Nanobody mutations against a DinB family protein

The target was a DinB family protein from an unclassified Bacillus: MENVIDGINRWIGFIPEEFNQMTEKELNHRPLTHKWSKKEILGHLCDSAVNNMNRFIKIQYEEQPYVIQSYNQDQWVLIQKYQDRPLDEVINLFCTLNKQIINIIANTPNDKLSNLCDIGNNQQQSLE

The starting nanobody, numbered sequentially like the target, was: QVQLQESGGGLVQAGGSLRLSCAASGSNVFLLDAGWYRQAPGKQRELVAHSVIDGPGKYADSVKGRFTISRDNAKNTVYLQMNSLKPEDTAVYYCNADVLFRGGGNSHYWGQGTQVTVSS

Modelled complex:
């Protein structure tokens, strides 16, 4: 789990630095009609953090094997309307949610860490 | 600045398999949304599959169940596993990527394409 926490911490440092250097035009531009803008991708990472937080909590008390439930990512981004939100609000949300994930991982009992490692490895690989 | 290098194309008989790779070159690059488009002679370029970071692959209806997109973020590489190939899959396949790029500049790139030919 230390590798997952380190990965999340690197992401929390990297994302604000890179996104704050972009103009509003760059952030809101969709490269192709079916693709998300960079601000929407950041918002999607917030949605992903919410769903991962849910999974990391549930896997500690639900019956094994735990079946990871998917969610409709397109509907979440559509409903959340990240294009209309100030960048600093989306960055703050991203950072806060991922810090809470670190706290959940840090508080996880040793006998349940293997369940989190499988989920956490997917999160770390995606972030890197 | 960033170059997308496709590989894995070629000639294959119907029912066969191919695996395409697309690697982003350059330092300080990270793939946000990467995927594959294809263009058959006389037709418009169409989406085949794409993978947004931390999301499931998305596919055109014509390839669902046969093609699988995956990514290796450590290598900044996206893969397309093409199984049960049909003659109508014959096209030039283009990699397309949106990147997060330290240093700014253009963040959306196309590869030069790789030919896939499926014979009956």
């Amino acid at each position: 789990m230390e590798n997952v926490i380190d990965g999340i911490n690197r992401w929390i440092g990297f994302i604000p630095e890179e996104f704050n250097q972009m103009t509003e035009k760059e952030l809101n531009h969709r490269p192709l009609t079916h693709k998300w803008s960079k601000k929407e991708i950041l918002g999607h990472l917030c949605d992903s953090a919410v769903n991962n937080m849910n999974r990391f909590i549930k896997i500690q008390y639900e019956e094994q094997p735990y079946v990871i439930q998917s969610y409709n990512q397109d509907q979440w981004v559509l409903i959340q309307k990240y294009q209309d939100r100030p960048l600093d609000e989306v960055i703050n949300l991203f950072c806060t949610l991922n810090k809470q994930i670190i706290n959940i991982i840090a508080n996880t009992p040793n006998d349940k860490l293997s369940n989190l490692c499988d989920i956490g490895n997917n999160q770390q690989q995606s972030l890197e | 600045q960033v170059q997308l290098q496709e590989s894995g194309g070629g000639l294959v008989q119907a029912g066969g398999s191919l695996r395409l790779s697309c690697a982003a070159s350059g330092s300080n690059v990270f793939l946000l949304d990467a995927g594959w488009y294809r263009q058959a002679p006389g037709k418009q370029r169409e989406l085949v599959a794409h993978s947004v970071i931390d999301g499931p692959g998305k596919y055109a209806d014509s390839v669902k169940g046969r093609f699988t997109i995956s990514r290796d973020n450590a290598k900044n590489t996206v893969y397309l596993q093409m199984n049960s190939l049909k003659p109508e899959d014959t096209a030039v396949y283009y990699c397309n990527a949106d990147v997060l790029f330290r240093g700014g500049g253009n963040s959306h790139y196309w590869g030069q394409g790789t030919q896939v030919t499926v014979s009956s």

All structures and binding outcomes here came from prediction, and none was measured.

1. The first mutation was L32->F in the binder's CDR1, where leucine lay against target K38 and I41. It was predicted to be damaging relative to the starting design. The ring kept I41 and reached target W36 and H44 but left K38, and binder D33, I53 and D54 lost backbone hydrogen bonds. Its bulk probably displaced the neighbouring backbone.

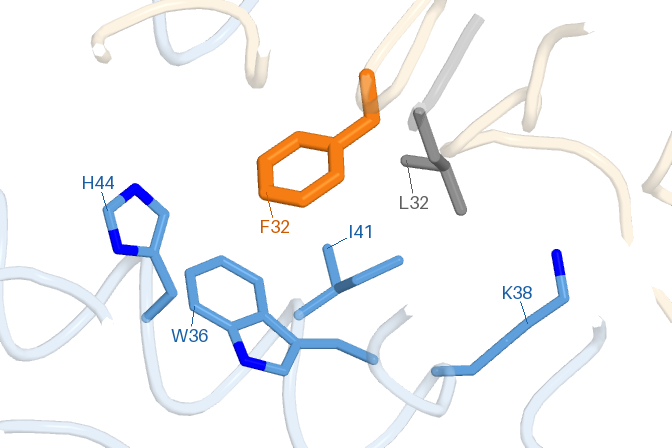
L32->F with target W36, K38, I41 and H44, showing the old side chain in gray, the new one in orange and target residues in blue. The close-ups each come from a single predicted structure, whose polar contacts are dashed; the discussion ignores those that don't recur across predictions.

2. V52->I/N96->Q/R102->Y changed a valine resting on target W36, an asparagine hydrogen-bonded to K35 and an arginine salt-bridged to E17 and E18. The combination was predicted to be severely damaging. No reliable binding pose emerged. Losing the positive charge beside the glutamates was a plausible cause, but could not be separated from the other changes.

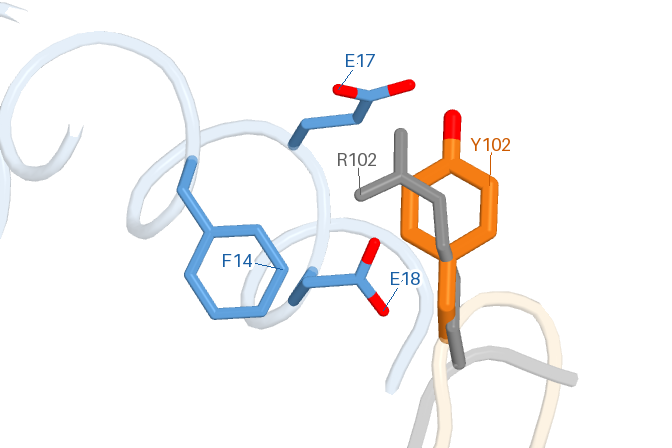
R102->Y laid onto the earlier pose, with target F14, E17 and E18.

3. D98->E lengthened a CDR3 aspartate that touched target P31 and formed a salt bridge with K35. Though conservative, it was predicted to be highly damaging, and the nanobody could not be placed with confidence. Since the charge was unchanged, the reach of the carboxylate probably mattered.

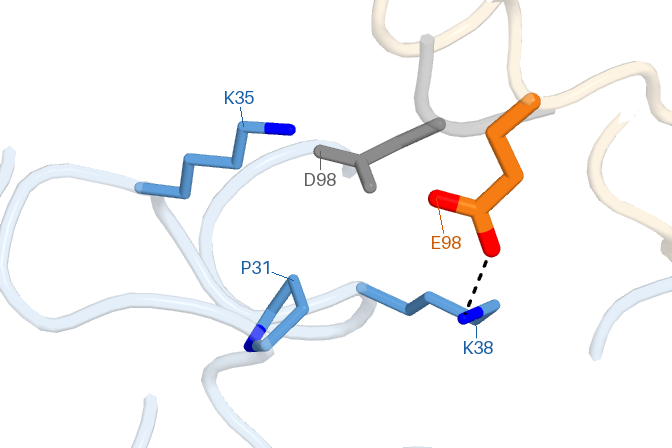
D98->E with target P31, K35 and K38.

4. In A34->V/I53->V/F101->R, the alanine had no stable target contact and the phenylalanine only grazed target E18. The CDR2 isoleucine lay against target W11 and S126, its backbone hydrogen-bonded to H44. Predictions marked this mutant as very damaging and left its pose uncertain. Valine at 53 may have underfilled its site, though either companion mutation could have been responsible.

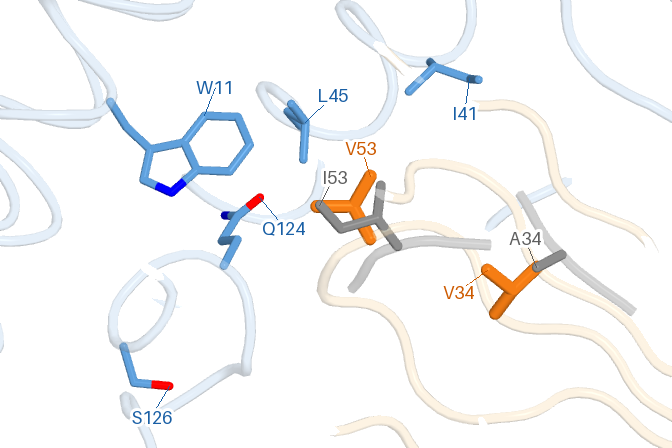
I53->V and A34->V with target W11, I41, L45, Q124 and S126.

5. D54->F/G55->R/R102->Q replaced an aspartate hydrogen-bonded to target H44, S48, Q73 and S126, a glycine skimming H44 and Q73, and the arginine paired with E17 and E18. It was predicted to be strongly damaging, with no dependable complex. Crowding the CDR2 turn while removing charged contacts could explain this.

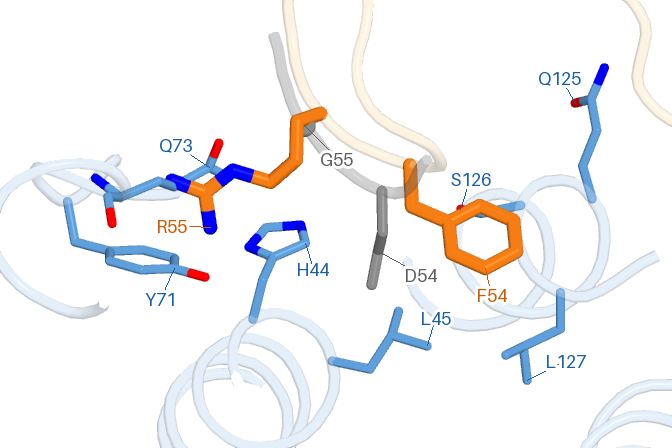
D54->F and G55->R laid onto the earlier pose, near target H44, L45, Q73 and S126.

6. F30->L altered the CDR1 phenylalanine that rested on target W11. This was predicted to be advantageous, and the mutant replaced the starting design as the best design so far. Leucine settled against target F14 and I15, while binder D54 reached W11, L100 reached I15 and the G103 backbone bonded to E18. The smaller hydrophobic side chain seemed to let the loops sit better along this target helix.

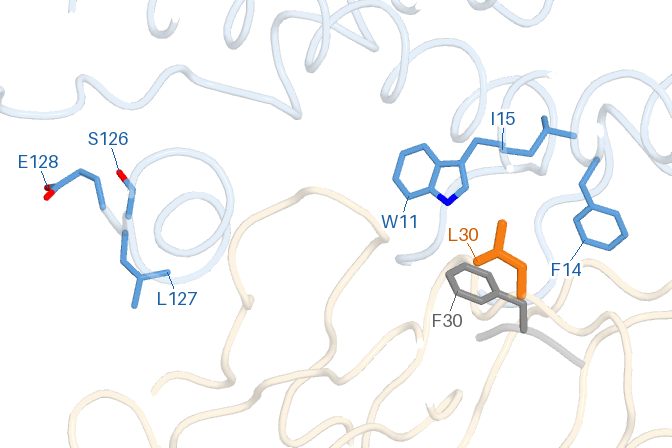
F30->L among target residues including W11, F14 and I15.

7. With L30 carried forward, D98->L replaced the aspartate paired with target K35. The prediction was that it was very damaging. Leucine leaned on target K38, and binder D33 took up a salt bridge with K35. That substitute pairing apparently could not make up for a well-placed carboxylate at 98.

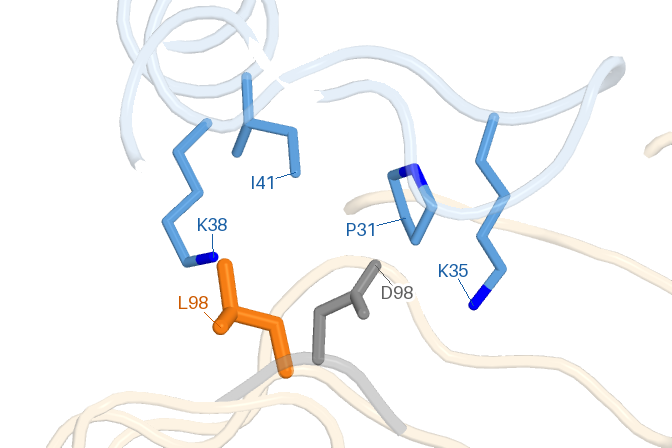
D98->L with target P31, K35, K38 and I41.

8. V52->Y enlarged the CDR2 valine lying on target W36. Compared with the best design so far, it was predicted to be severely damaging. Tyrosine kept W36, reached target Q73 and hydrogen-bonded to D74, but binder Y37 lost its hold on target H34 and binder D33 no longer packed against K35. The ring probably made its new contacts by levering established ones apart.

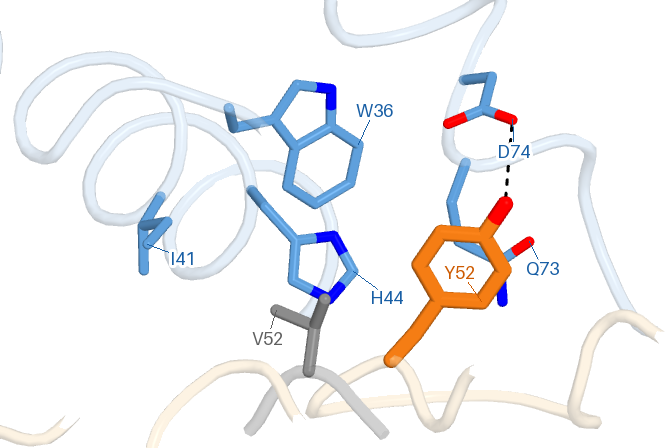
V52->Y with target W36, I41, H44, Q73 and D74.

9. D98->K reversed the charge of the binder residue bridging to target K35. A strongly damaging effect was predicted. The nanobody adopted a different pose, in which the lysine had no lasting target contact. Repulsion from target K35 and nearby K38 was a likely reason.

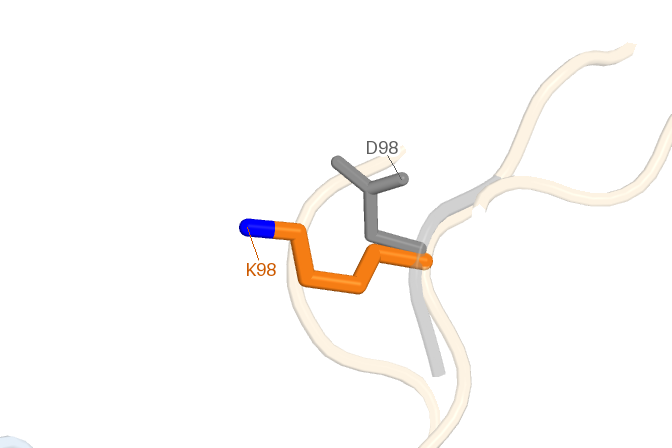
The binder's D98->K mutation in close-up.

10. D98->E was tried again, now alongside L30, with the aspartate still paired to target K35. It was again predicted to be highly damaging and gave no trustworthy pose. Together with the leucine and lysine mutants, this suggested that the site needed both a negative charge and a short side chain.

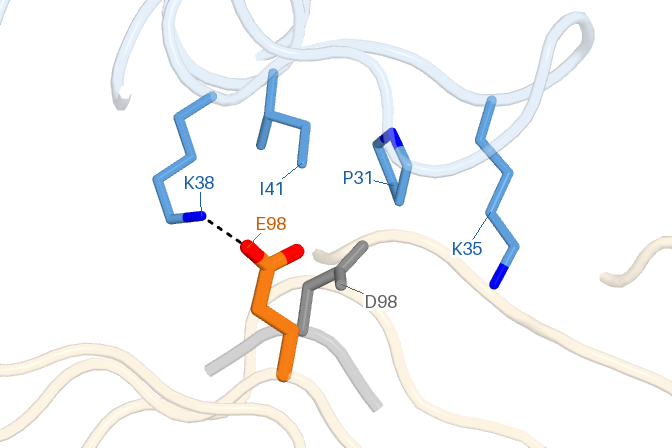
D98->E with target P31, K35, K38 and I41.

11. N28->M/I53->L/G103->I touched all three CDRs. The asparagine had brushed target F14, the isoleucine had lain against W11 and L45 with a backbone bond to H44, and the glycine backbone had bonded to E18. Together they were predicted to be very damaging, and the pose was unresolved. Altered branching at 53 or lost flexibility at 103 might have contributed.

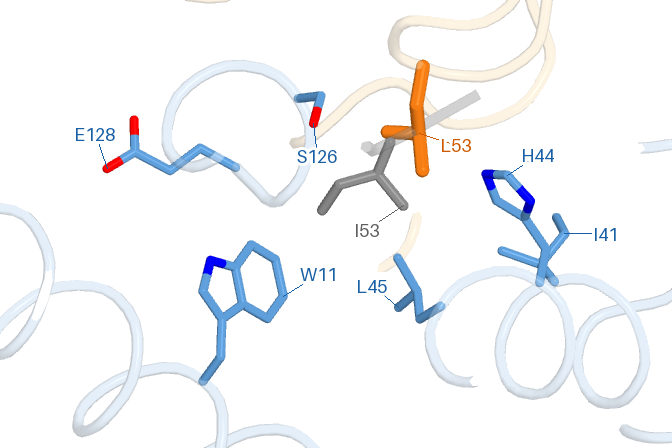
I53->L near target W11, I41, H44 and L45.

12. N28->D/H50->F/Y59->L replaced the asparagine at the edge of target F14, a histidine resting on target H34 and a tyrosine without a steady target partner. This mutant was predicted to be severely damaging. With no credible pose, contacts could not show why, although H50 was the most directly engaged of the replaced residues.

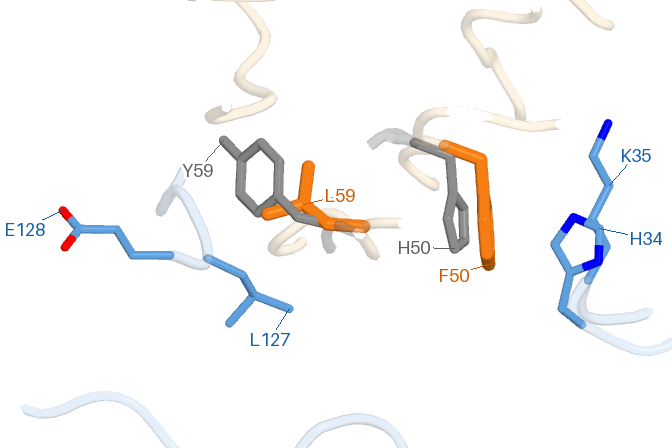
H50->F and Y59->L with target H34, K35, L127 and E128.

13. N28->V/I53->L/P56->G changed the same peripheral asparagine, the isoleucine contacting target W11, L45 and H44, and a proline lying on Q73. The result was predicted to be strongly damaging. Binder V28 made no stable contact and G56 only grazed Q73. L53 kept W11 and L45, but both it and D54 lost their backbone bonds to H44, suggesting a reshaped or loosened CDR2 turn.

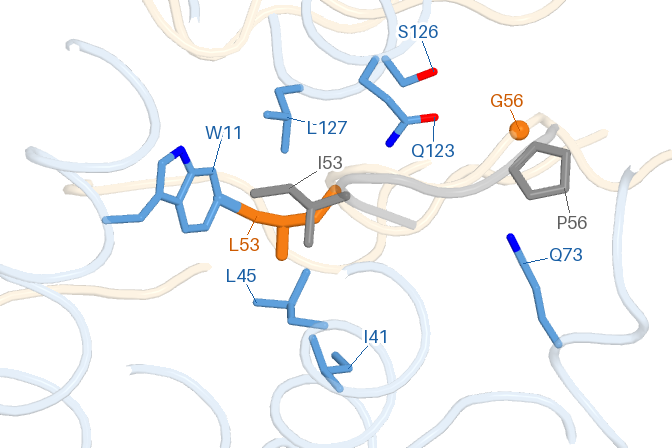
I53->L and P56->G near target W11, I41, L45 and Q73.

14. G55->S/F101->E/H108->N replaced a glycine skimming target H44 and Q73, a phenylalanine grazing E18 and a histidine against target P31 and L32. Predicted to be advantageous, this mutant became the best design so far. Binder S55 hydrogen-bonded to Q73, which P56 no longer packed against, while E101 lightly touched F14 and E18, and N108 kept P31. The serine hydroxyl may have helped, but no mutant tested it alone.

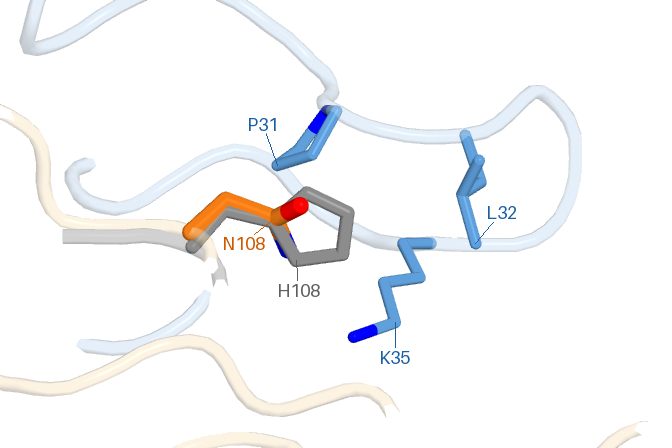
H108->N with target P31, L32 and K35.

15. On that background, S107->G removed a CDR3 serine hydrogen-bonded to target K38. The mutation was predicted to be advantageous and was kept. Glycine bonded to K38 through its backbone, binder D98 and L100 also engaged that lysine, and N106 bonded to the backbone of target E18. Removing the side chain probably let CDR3 close more snugly around K38.

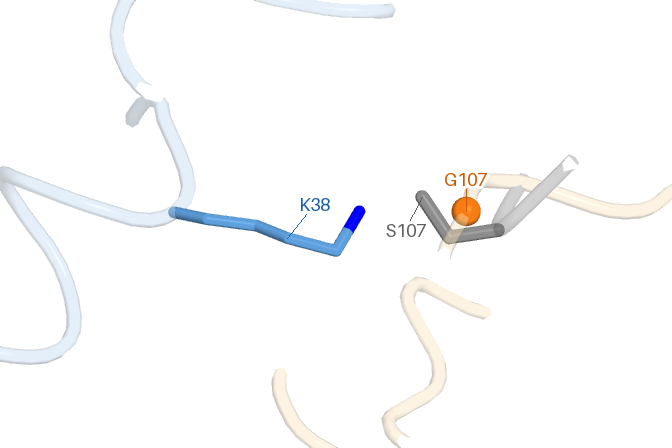
S107->G with target K38.

16. I53->Y/D98->W/G107->K replaced the isoleucine against target W11 and L45, the aspartate now bridging K35 and K38, and the glycine bonded to K38. A severely damaging outcome was predicted, with no reliable placement. Added bulk, lost salt bridges and a positive charge near K38 were all plausible causes.

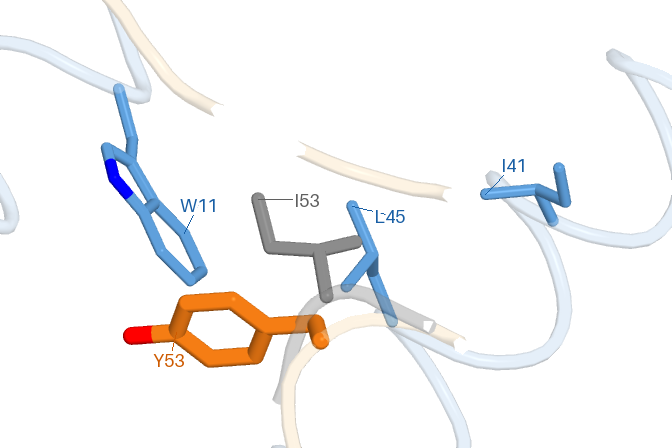
I53->Y with target W11, I41 and L45.

17. I53->S put a small polar residue where isoleucine had met target W11 and L45 and bonded through its backbone to H44. It was predicted to be very damaging. Serine kept only W11, and binder D33 and D54 lost backbone bonds to target K35 and H44, respectively. Isoleucine's hydrophobic bulk probably helped seat the surrounding loops.

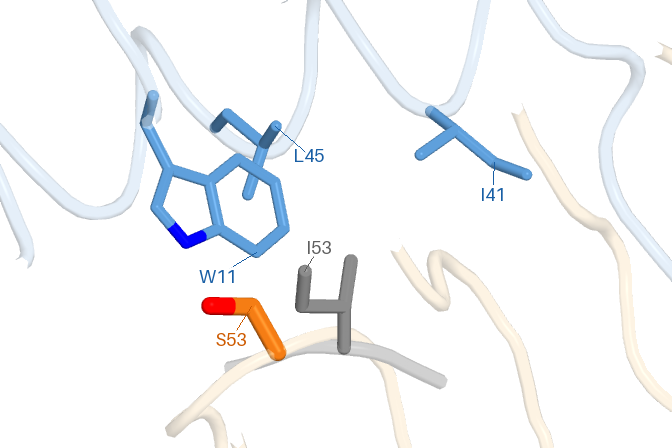
I53->S with target W11, I41 and L45.

The best design overall carried F30->L/G55->S/F101->E/S107->G/H108->N, a set predicted to be highly advantageous over the start, with a confidently modelled interface: QVQLQESGGGLVQAGGSLRLSCAASGSNVLLLDAGWYRQAPGKQRELVAHSVIDSPGKYADSVKGRFTISRDNAKNTVYLQMNSLKPEDTAVYYCNADVLERGGGNGNYWGQGTQVTVSS

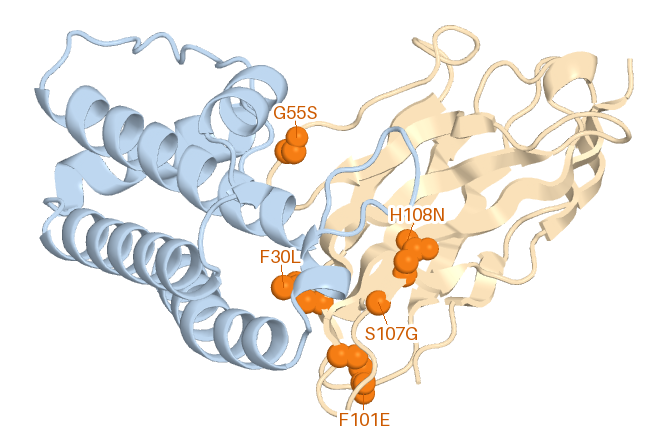
The final complex, with the target in pale blue, the binder in pale orange and the mutated side chains as orange spheres.

The predictions favored a binder that met target K35 and K38 with a short acidic side chain at 98, supported by hydrogen bonds from N96 and the backbones of D33 and G107. Along the target helix bearing F14 and I15, they favored leucine over phenylalanine at 30, with L100 packed alongside and R102 paired with target E17 and E18.

In CDR2, the favored design held a compact V52 against target W36 and a hydrophobic I53 against W11 and L45. Small polar D54 and S55 bonded to target H44, S48 and Q73, and K58 paired with D74. Binder Y37, L47 and H50 gathered around target H34, though none of these was varied alone.

The predictions disfavored every replacement tried for D98, aromatic rings at binder positions 32 and 52, and serine at 53. Mutants replacing D54 or R102 also fared badly, but always carried other mutations, so the case for keeping those residues was less direct.